Researcher: The target is ferredoxin:thioredoxin reductase: MDAQELYEQLKKIQEARGYRFNADMSLTMPLMRSLLANRERYGYMACPCRLASGTFDSDRDIICPCEYRDADLDEFGSCFCGLYVTDEWNKNPELRTTVPERRPPEKLLAALGKK

The starting binder is a nanobody: EVQLVESGGGVVQPGGSLRLSCAASGFLPPPPSSYWYRQAAGIERELIASIGILDITIYVKSVKGRFTISRDNSENTMYLQMNSLRAEDTGLYYCAKSLNAYLPDPEDVMEEVDYWGQGTLVTVSS

Co-folded model of the target and the binder:
Amino acid sequence: MDAQELYEQLKKIQEARGYRFNADMSLTMPLMRSLLANRERYGYMACPCRLASGTFDSDRDIICPCEYRDADLDEFGSCFCGLYVTDEWNKNPELRTTVPERRPPEKLLAALGKK
Amino acid sequence: EVQLVESGGGVVQPGGSLRLSCAASGFLPPPPSSYWYRQAAGIERELIASIGILDITIYVKSVKGRFTISRDNSENTMYLQMNSLRAEDTGLYYCAKSLNAYLPDPEDVMEEVDYWGQGTLVTVSS
Repeated sequence: MDAQELYEQLKKIQEARGYRFNADMSLTMPLMRSLLANRERYGYMACPCRLASGTFDSDRDIICPCEYRDADLDEFGSCFCGLYVTDEWNKNPELRTTVPERRPPEKLLAALGKK
Repeated sequence: EVQLVESGGGVVQPGGSLRLSCAASGFLPPPPSSYWYRQAAGIERELIASIGILDITIYVKSVKGRFTISRDNSENTMYLQMNSLRAEDTGLYYCAKSLNAYLPDPEDVMEEVDYWGQGTLVTVSS
């Protein structure tokens, strides 16, 4: 499966559920490739923009779509990686700000300790 | 639009110094992994330095102690300070970035580079 196929499959599922993808393909397509790389590396599509620990139980919260997506969409109009966005975010460049990390920092420390 | 633009290349004598810059635009979070590659005439690009999560840096043996990678995420700019330059440092220097946050393996990292700059030329000659 390549990045375009993954995107089309996710688009069909996620847009039916009311989510939208970042319209900037210079970001969305590399994120799709990174999700596929993480699936190969770990056996699941861990968030590309976060350091995964490499174990399913420890990474469960950041398997894309991550458990922080809805809160970040509600508060900022974008998830942490910028993969999922609101329609307003897509048409409004002034809303395109960096999303702060919502994941508890102890999860990052655990990932660093296991490496 | 994601863009990487290198600058700071030039002609310098052996033993001299240069500072390269890579200006990045169009990213939402700063990419977790950033790299400097170089390419001498007739050989493939080689990774020379990387900077990752928590500013953890990795250098290849040939540049360790002479080159320093750093970045300023508030300005979306990465740097390579090159000291004690030698003739074998001559080449085209590329900045590169990956959206994938993992600990770098130079062979895997090369396969997973998502963005390349155009390169800036460094010539070390007397």

Where do they meet?

Modeller: Every structure and effect here comes from a model's assessment of the interface, computed rather than measured. Numbering is sequential along each chain, not by an antibody scheme. The binder's CDR3 lies along the target's helical stretch from S26 to R41 and reaches its loop at P48. CDR1 meets target C81, W89 and R96, while CDR2 touches target L51 and L112.

Researcher: The first step is L28N with L103D. Binder L28 rests against target G82, W89 and R96, and L103 against target K115. What happens?

Modeller: Predicted affinity is lower, so the start remains the baseline. The variant has no reliable placement. Polar groups may be poor replacements for leucine packing, though either substitution could be responsible.

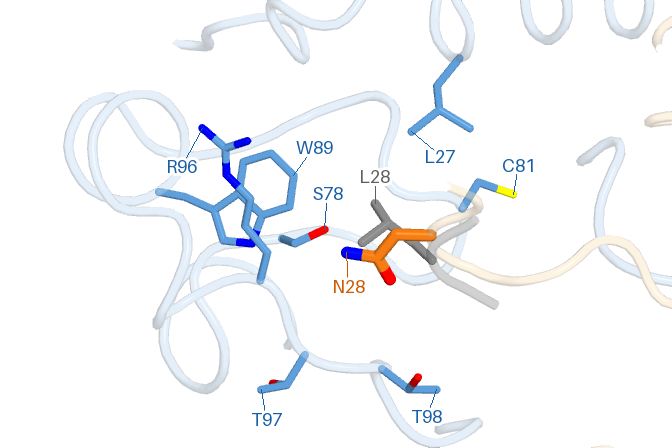
L28N is overlaid on the earlier pose near target W89 and R96, with the old side chain gray, the new orange and target residues blue. Only one of the repeated predictions is pictured each time, with dashes for its possible hydrogen bonds; the text goes by what most predictions agree on, which may be fewer bonds.

Researcher: What about S33M and M110P, where neither original residue steadily touches the target?

Modeller: The prediction is essentially level, and the baseline stays. Neither new residue makes steady contact. Elsewhere, target C49 trades binder A101 for P29, and binder E112 loses its salt bridge to target R41.

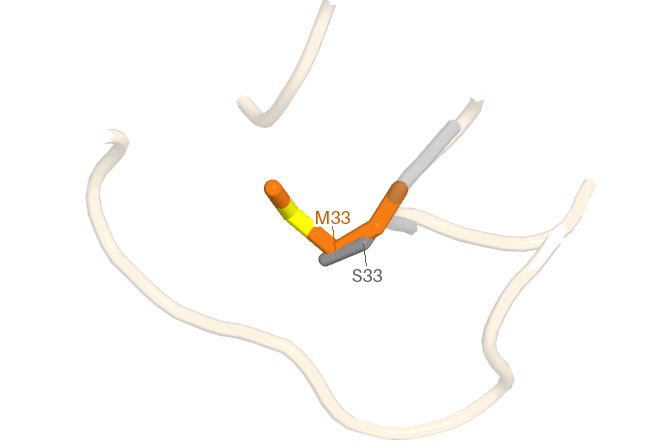
S33M is shown with no target residue close enough to draw.

Researcher: Next are L99Y and A101M. Binder L99 touches target P30 and L31; A101 shares a backbone hydrogen bond with target P48 and lies against C49 and R50.

Modeller: The pair comes out behind in the prediction and is dropped. No dependable pose emerges. Both side chains grow, so crowding is a possible cause.

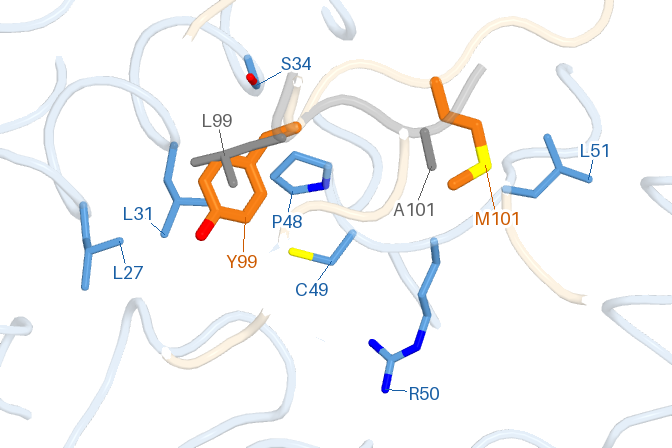
L99Y and A101M appear with target L31, P48, C49 and R50.

Researcher: And L28G with Y102R? That leucine meets target G82, W89 and R96, and the tyrosine leans on target R41.

Modeller: This is predicted to bind worse than the baseline, with its position unresolved. Glycine removes a packing side chain, and arginine might repel target R41, but the effects cannot be separated.

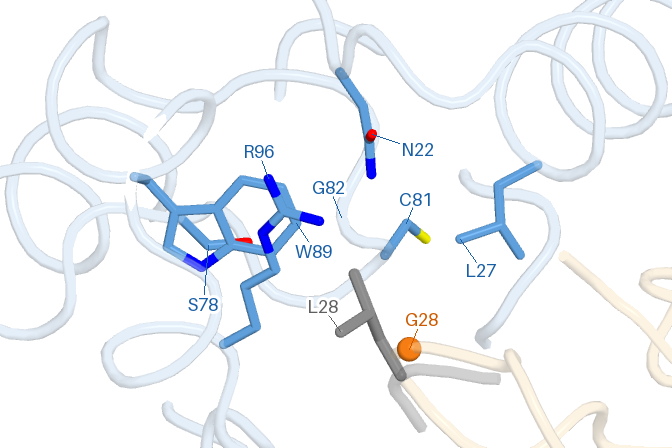
L28G is laid onto the earlier pose beside target G82, W89 and R96.

Researcher: How do N100R and Y102T fare? Binder N100 touches target S34 and hydrogen-bonds to N38, while binder Y102 meets target R41.

Modeller: Predicted affinity is about unchanged, and neither is kept. The arginine lies against target S34 and A37 without the hydrogen bond, and the threonine only grazes target R41 and L51. New packing may offset what is lost.

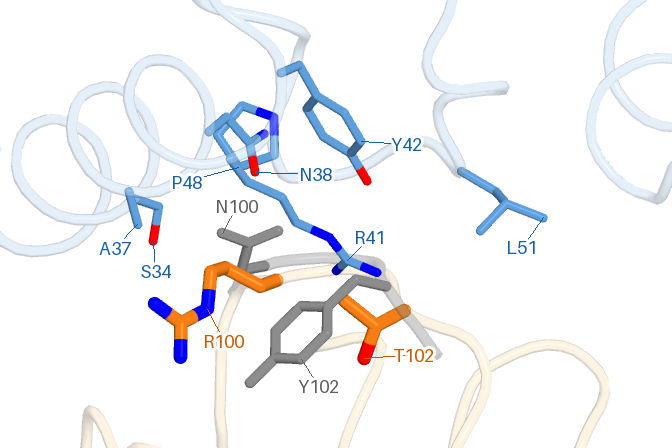
N100R and Y102T are shown among target S34, A37, R41 and L51.

Researcher: Now L28I and D55G. The leucine sits on target G82, W89 and R96; the aspartate has no regular partner.

Modeller: Predicted affinity is much higher, and both enter the baseline. Binder I28 contacts target R96 and T97, while binder V2 loses its hydrogen bond and packing with target S26. G55 makes no steady contact. Isoleucine's branching may suit this target loop, or glycine may relax CDR2; neither is tested alone.

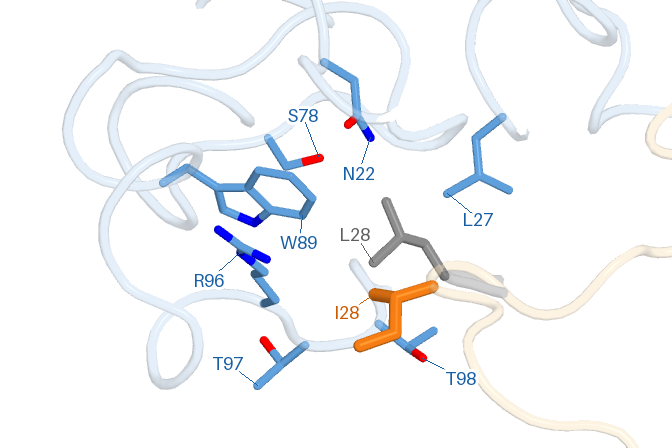
L28I appears beside target W89, R96 and T97.

Researcher: What of P30G with N100T? In this baseline, binder P30 touches target T98, and N100 still engages target S34 and N38.

Modeller: They fall far behind in the prediction. The glycine has no steady contact, and the threonine hydrogen-bonds to target S34 instead of N38. Binder I28 leaves target R96 and T97, and binder D114 loses a salt bridge to target R33. Binder F27 gains target W89 and T97, and binder V2 regains its hydrogen bond, apparently without compensating. The proline may help hold CDR1 in shape.

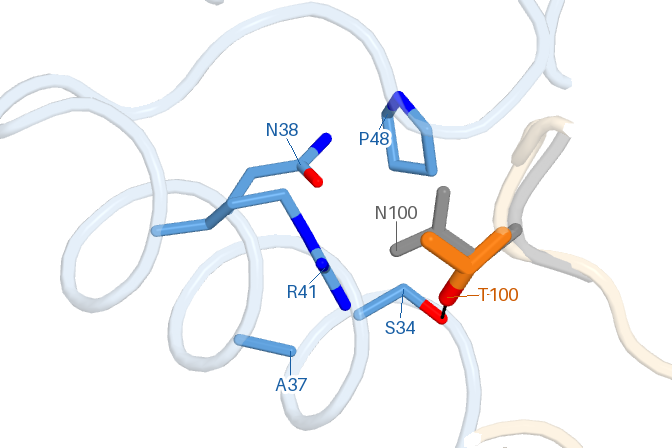
N100T is shown with target S34 and N38.

Researcher: Then L54Q and Y102F, where the leucine contacts target L108 and L112 and the tyrosine contacts target R41?

Modeller: The variant is predicted to bind much worse and cannot be placed with confidence. Glutamine probably suits a leucine patch poorly, although losing the tyrosine hydroxyl could also matter.

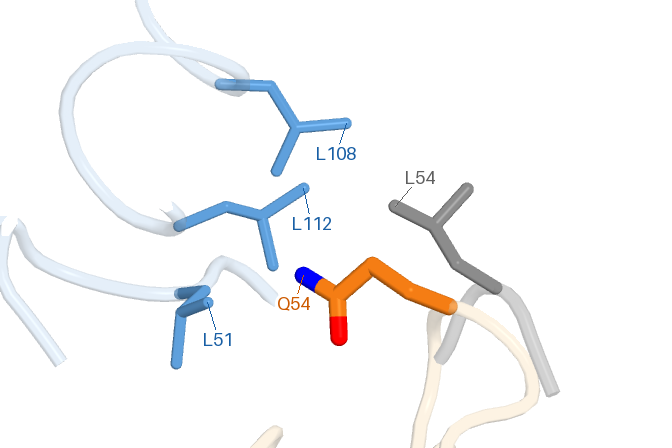
L54Q is superimposed on the earlier pose near target L108 and L112.

Researcher: Consider P29I and Y115R. Binder P29 touches target C81. Y115 lies against target S26 and P30 and hydrogen-bonds to the S26 backbone.

Modeller: Predicted affinity is far lower than the baseline's, and there is no trustworthy pose. Losing either proline's rigidity or tyrosine's fit against the helix could explain it.

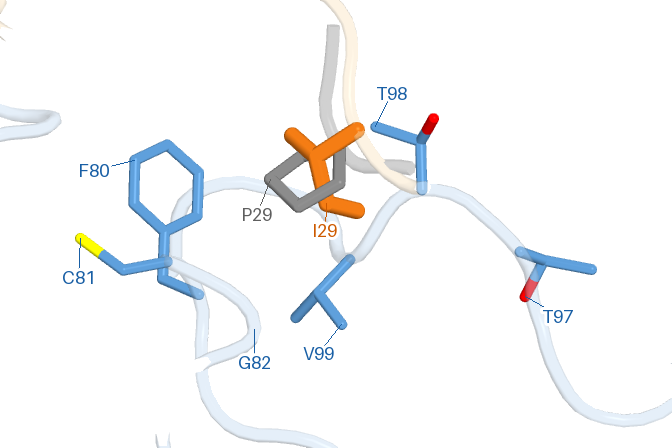
P29I is overlaid on the earlier pose by target F80, C81 and T98.

Researcher: What happens with L54D and D105K? The leucine meets target L108 and L112, and D105 has no consistent contact.

Modeller: The prediction puts this far behind, with no settled arrangement. A charge against leucines is likely costly. That fits the glutamine result, though both steps include a second substitution.

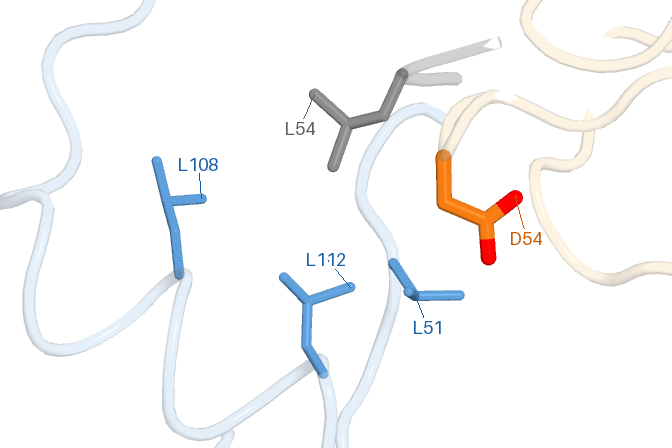
L54D appears with target L51, L108 and L112.

Researcher: And D114M with Y115Q? Both original residues touch target P30; the aspartate also pairs with target R33, and the tyrosine bonds to target S26.

Modeller: Binding is predicted to be much worse. M114 keeps target P30 but cannot form the salt bridge, and Q115 has no steady contact. Binder V2 also loses target L27, and binder I28 loses target T97. Charge pairing and an aromatic ring plausibly secure this end of CDR3.

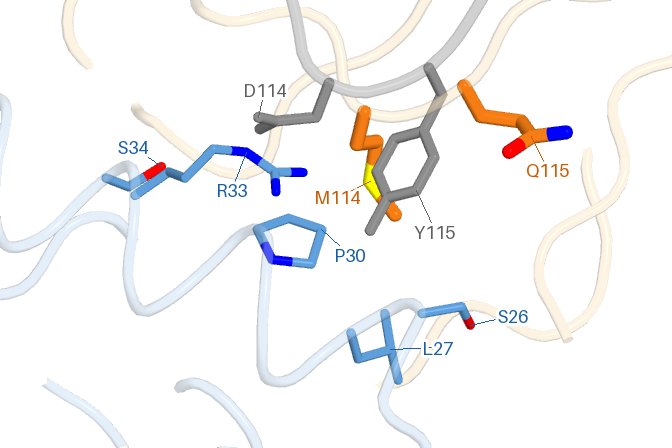
D114M and Y115Q are shown against target S26, P30 and R33.

Researcher: Next come L99M and E111D. The leucine nestles against target L27, P30 and L31, while the glutamate has no steady partner.

Modeller: This comes out ahead in the prediction and becomes the baseline. M99 touches the same residues, and D111 has no steady contact, so the contacts do not explain the gain. Flexible methionine might fit the patch more closely, or aspartate might influence the loop's shape.

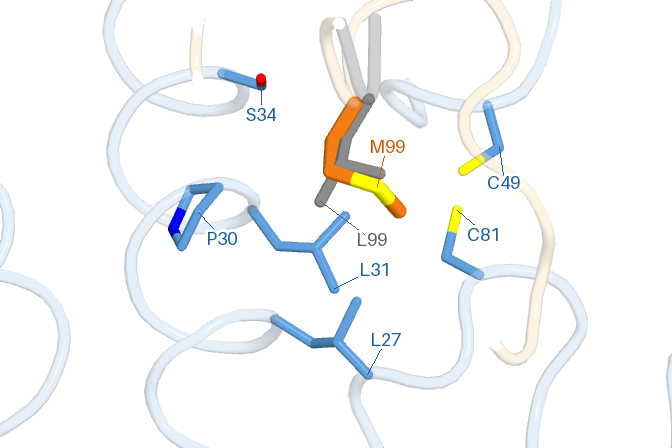
L99M appears beside target L27, P30 and L31.

Researcher: What about M99L with Y102N, changing the methionine on that patch and the tyrosine on target R41?

Modeller: Predicted affinity is lower, so M99 and Y102 stay. The leucine keeps the same partners. N102 makes a backbone hydrogen bond with target R41, bonds to the backbone of target R50 and A52, and touches L51. Those added bonds may not repay the loss of the ring, the methionine or both.

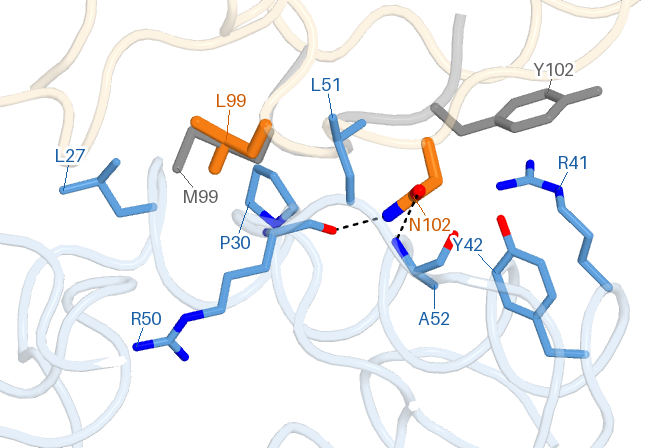
M99L and Y102N are shown with target L27, P30, R41, R50 and A52.

Researcher: How about Y102W and D114V? The tyrosine rests on target R41, and the aspartate engages target P30 and R33.

Modeller: They trail the baseline by a wide margin in the prediction. W102 still meets target R41 and V114 target P30, but the salt bridge is gone. Binder N100 loses packing with target S34, and binder Y115 with target P30, while CDR1 gains contacts with target L27 and F80. The missing charge is a suspect, as with D114M, though tryptophan's bulk may contribute.

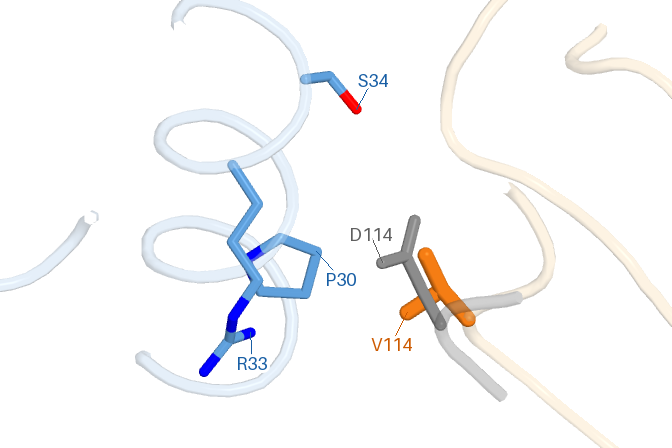
D114V appears near target P30, R33 and S34.

Researcher: Take L54F and N100I. The leucine now touches target L112, and the asparagine meets target S34 and hydrogen-bonds to N38.

Modeller: This is predicted to bind worse. F54 retains target L112, and I100 lies against target S34 and N38 without a hydrogen bond. That polar spot may disfavor isoleucine, or phenylalanine may fit less well than leucine.

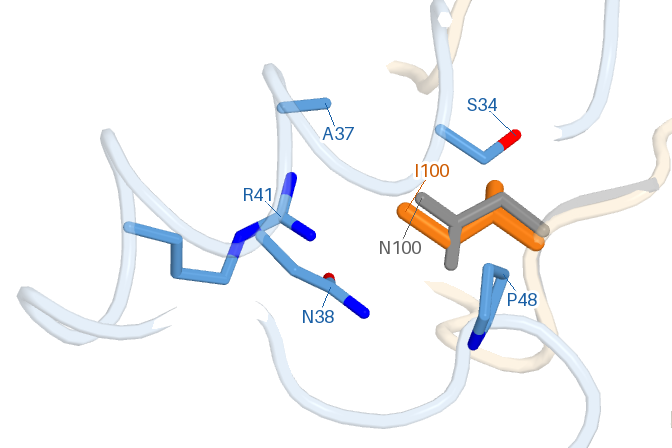
N100I is shown beside target S34, A37 and N38.

Researcher: And I53E with A101K? The isoleucine contacts target L51; the alanine bonds to the backbone of target P48 and touches R50.

Modeller: Predicted affinity is much lower, and the pose is too uncertain to read. Glutamate may be unwelcome against a leucine, and lysine may crowd the loop or repel target R50.

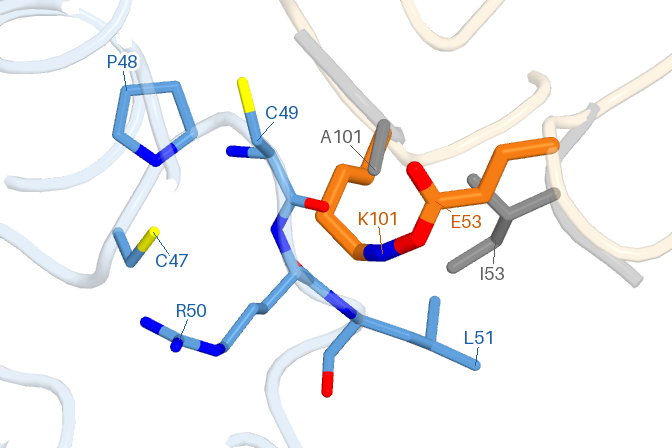
A101K and I53E are laid onto the earlier pose near target P48, R50 and L51.

Researcher: Which design is best overall?

Modeller: The one carrying L28I, D55G, L99M and E111D: EVQLVESGGGVVQPGGSLRLSCAASGFIPPPPSSYWYRQAAGIERELIASIGILGITIYVKSVKGRFTISRDNSENTMYLQMNSLRAEDTGLYYCAKSMNAYLPDPEDVMDEVDYWGQGTLVTVSS

It is predicted to bind far better than the start, with moderate confidence in its interface.

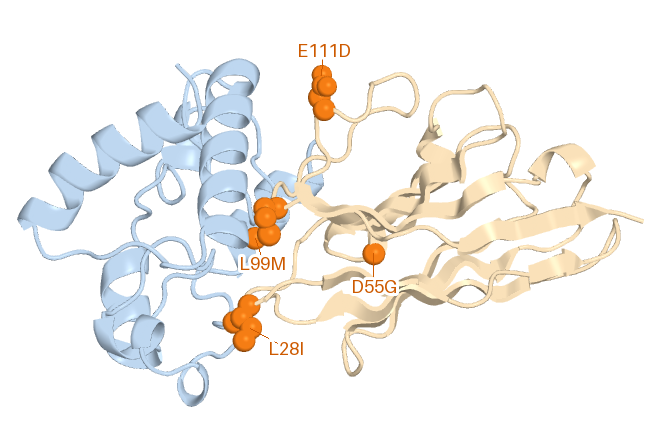
The whole final complex is shown with the target pale blue, the binder pale orange and side chains that differ from the start as orange spheres.

Researcher: What does this target want from a binder?

Modeller: The predictions favor nonpolar packing: binder M99 on target L27, P30 and L31, binder I53 and L54 on target leucines, and binder I28 and the neighboring prolines against the target's loops. Along the helix, they favor an aromatic Y115 and acidic D114 and E112 on the binder, the acids facing target R33 and R41. A small binder A101 suits the backbone pairing with target P48. Binder N100 and Y102 are retained, although arginine and threonine together do about as well in the starting design.

The predictions disfavor polar or charged replacements at binder 53 and 54, bulk at 101, and losing the prolines at 29 and 30, the acid at 114 or the ring at 115. Because the substitutions come in pairs, each single-position preference remains an inference.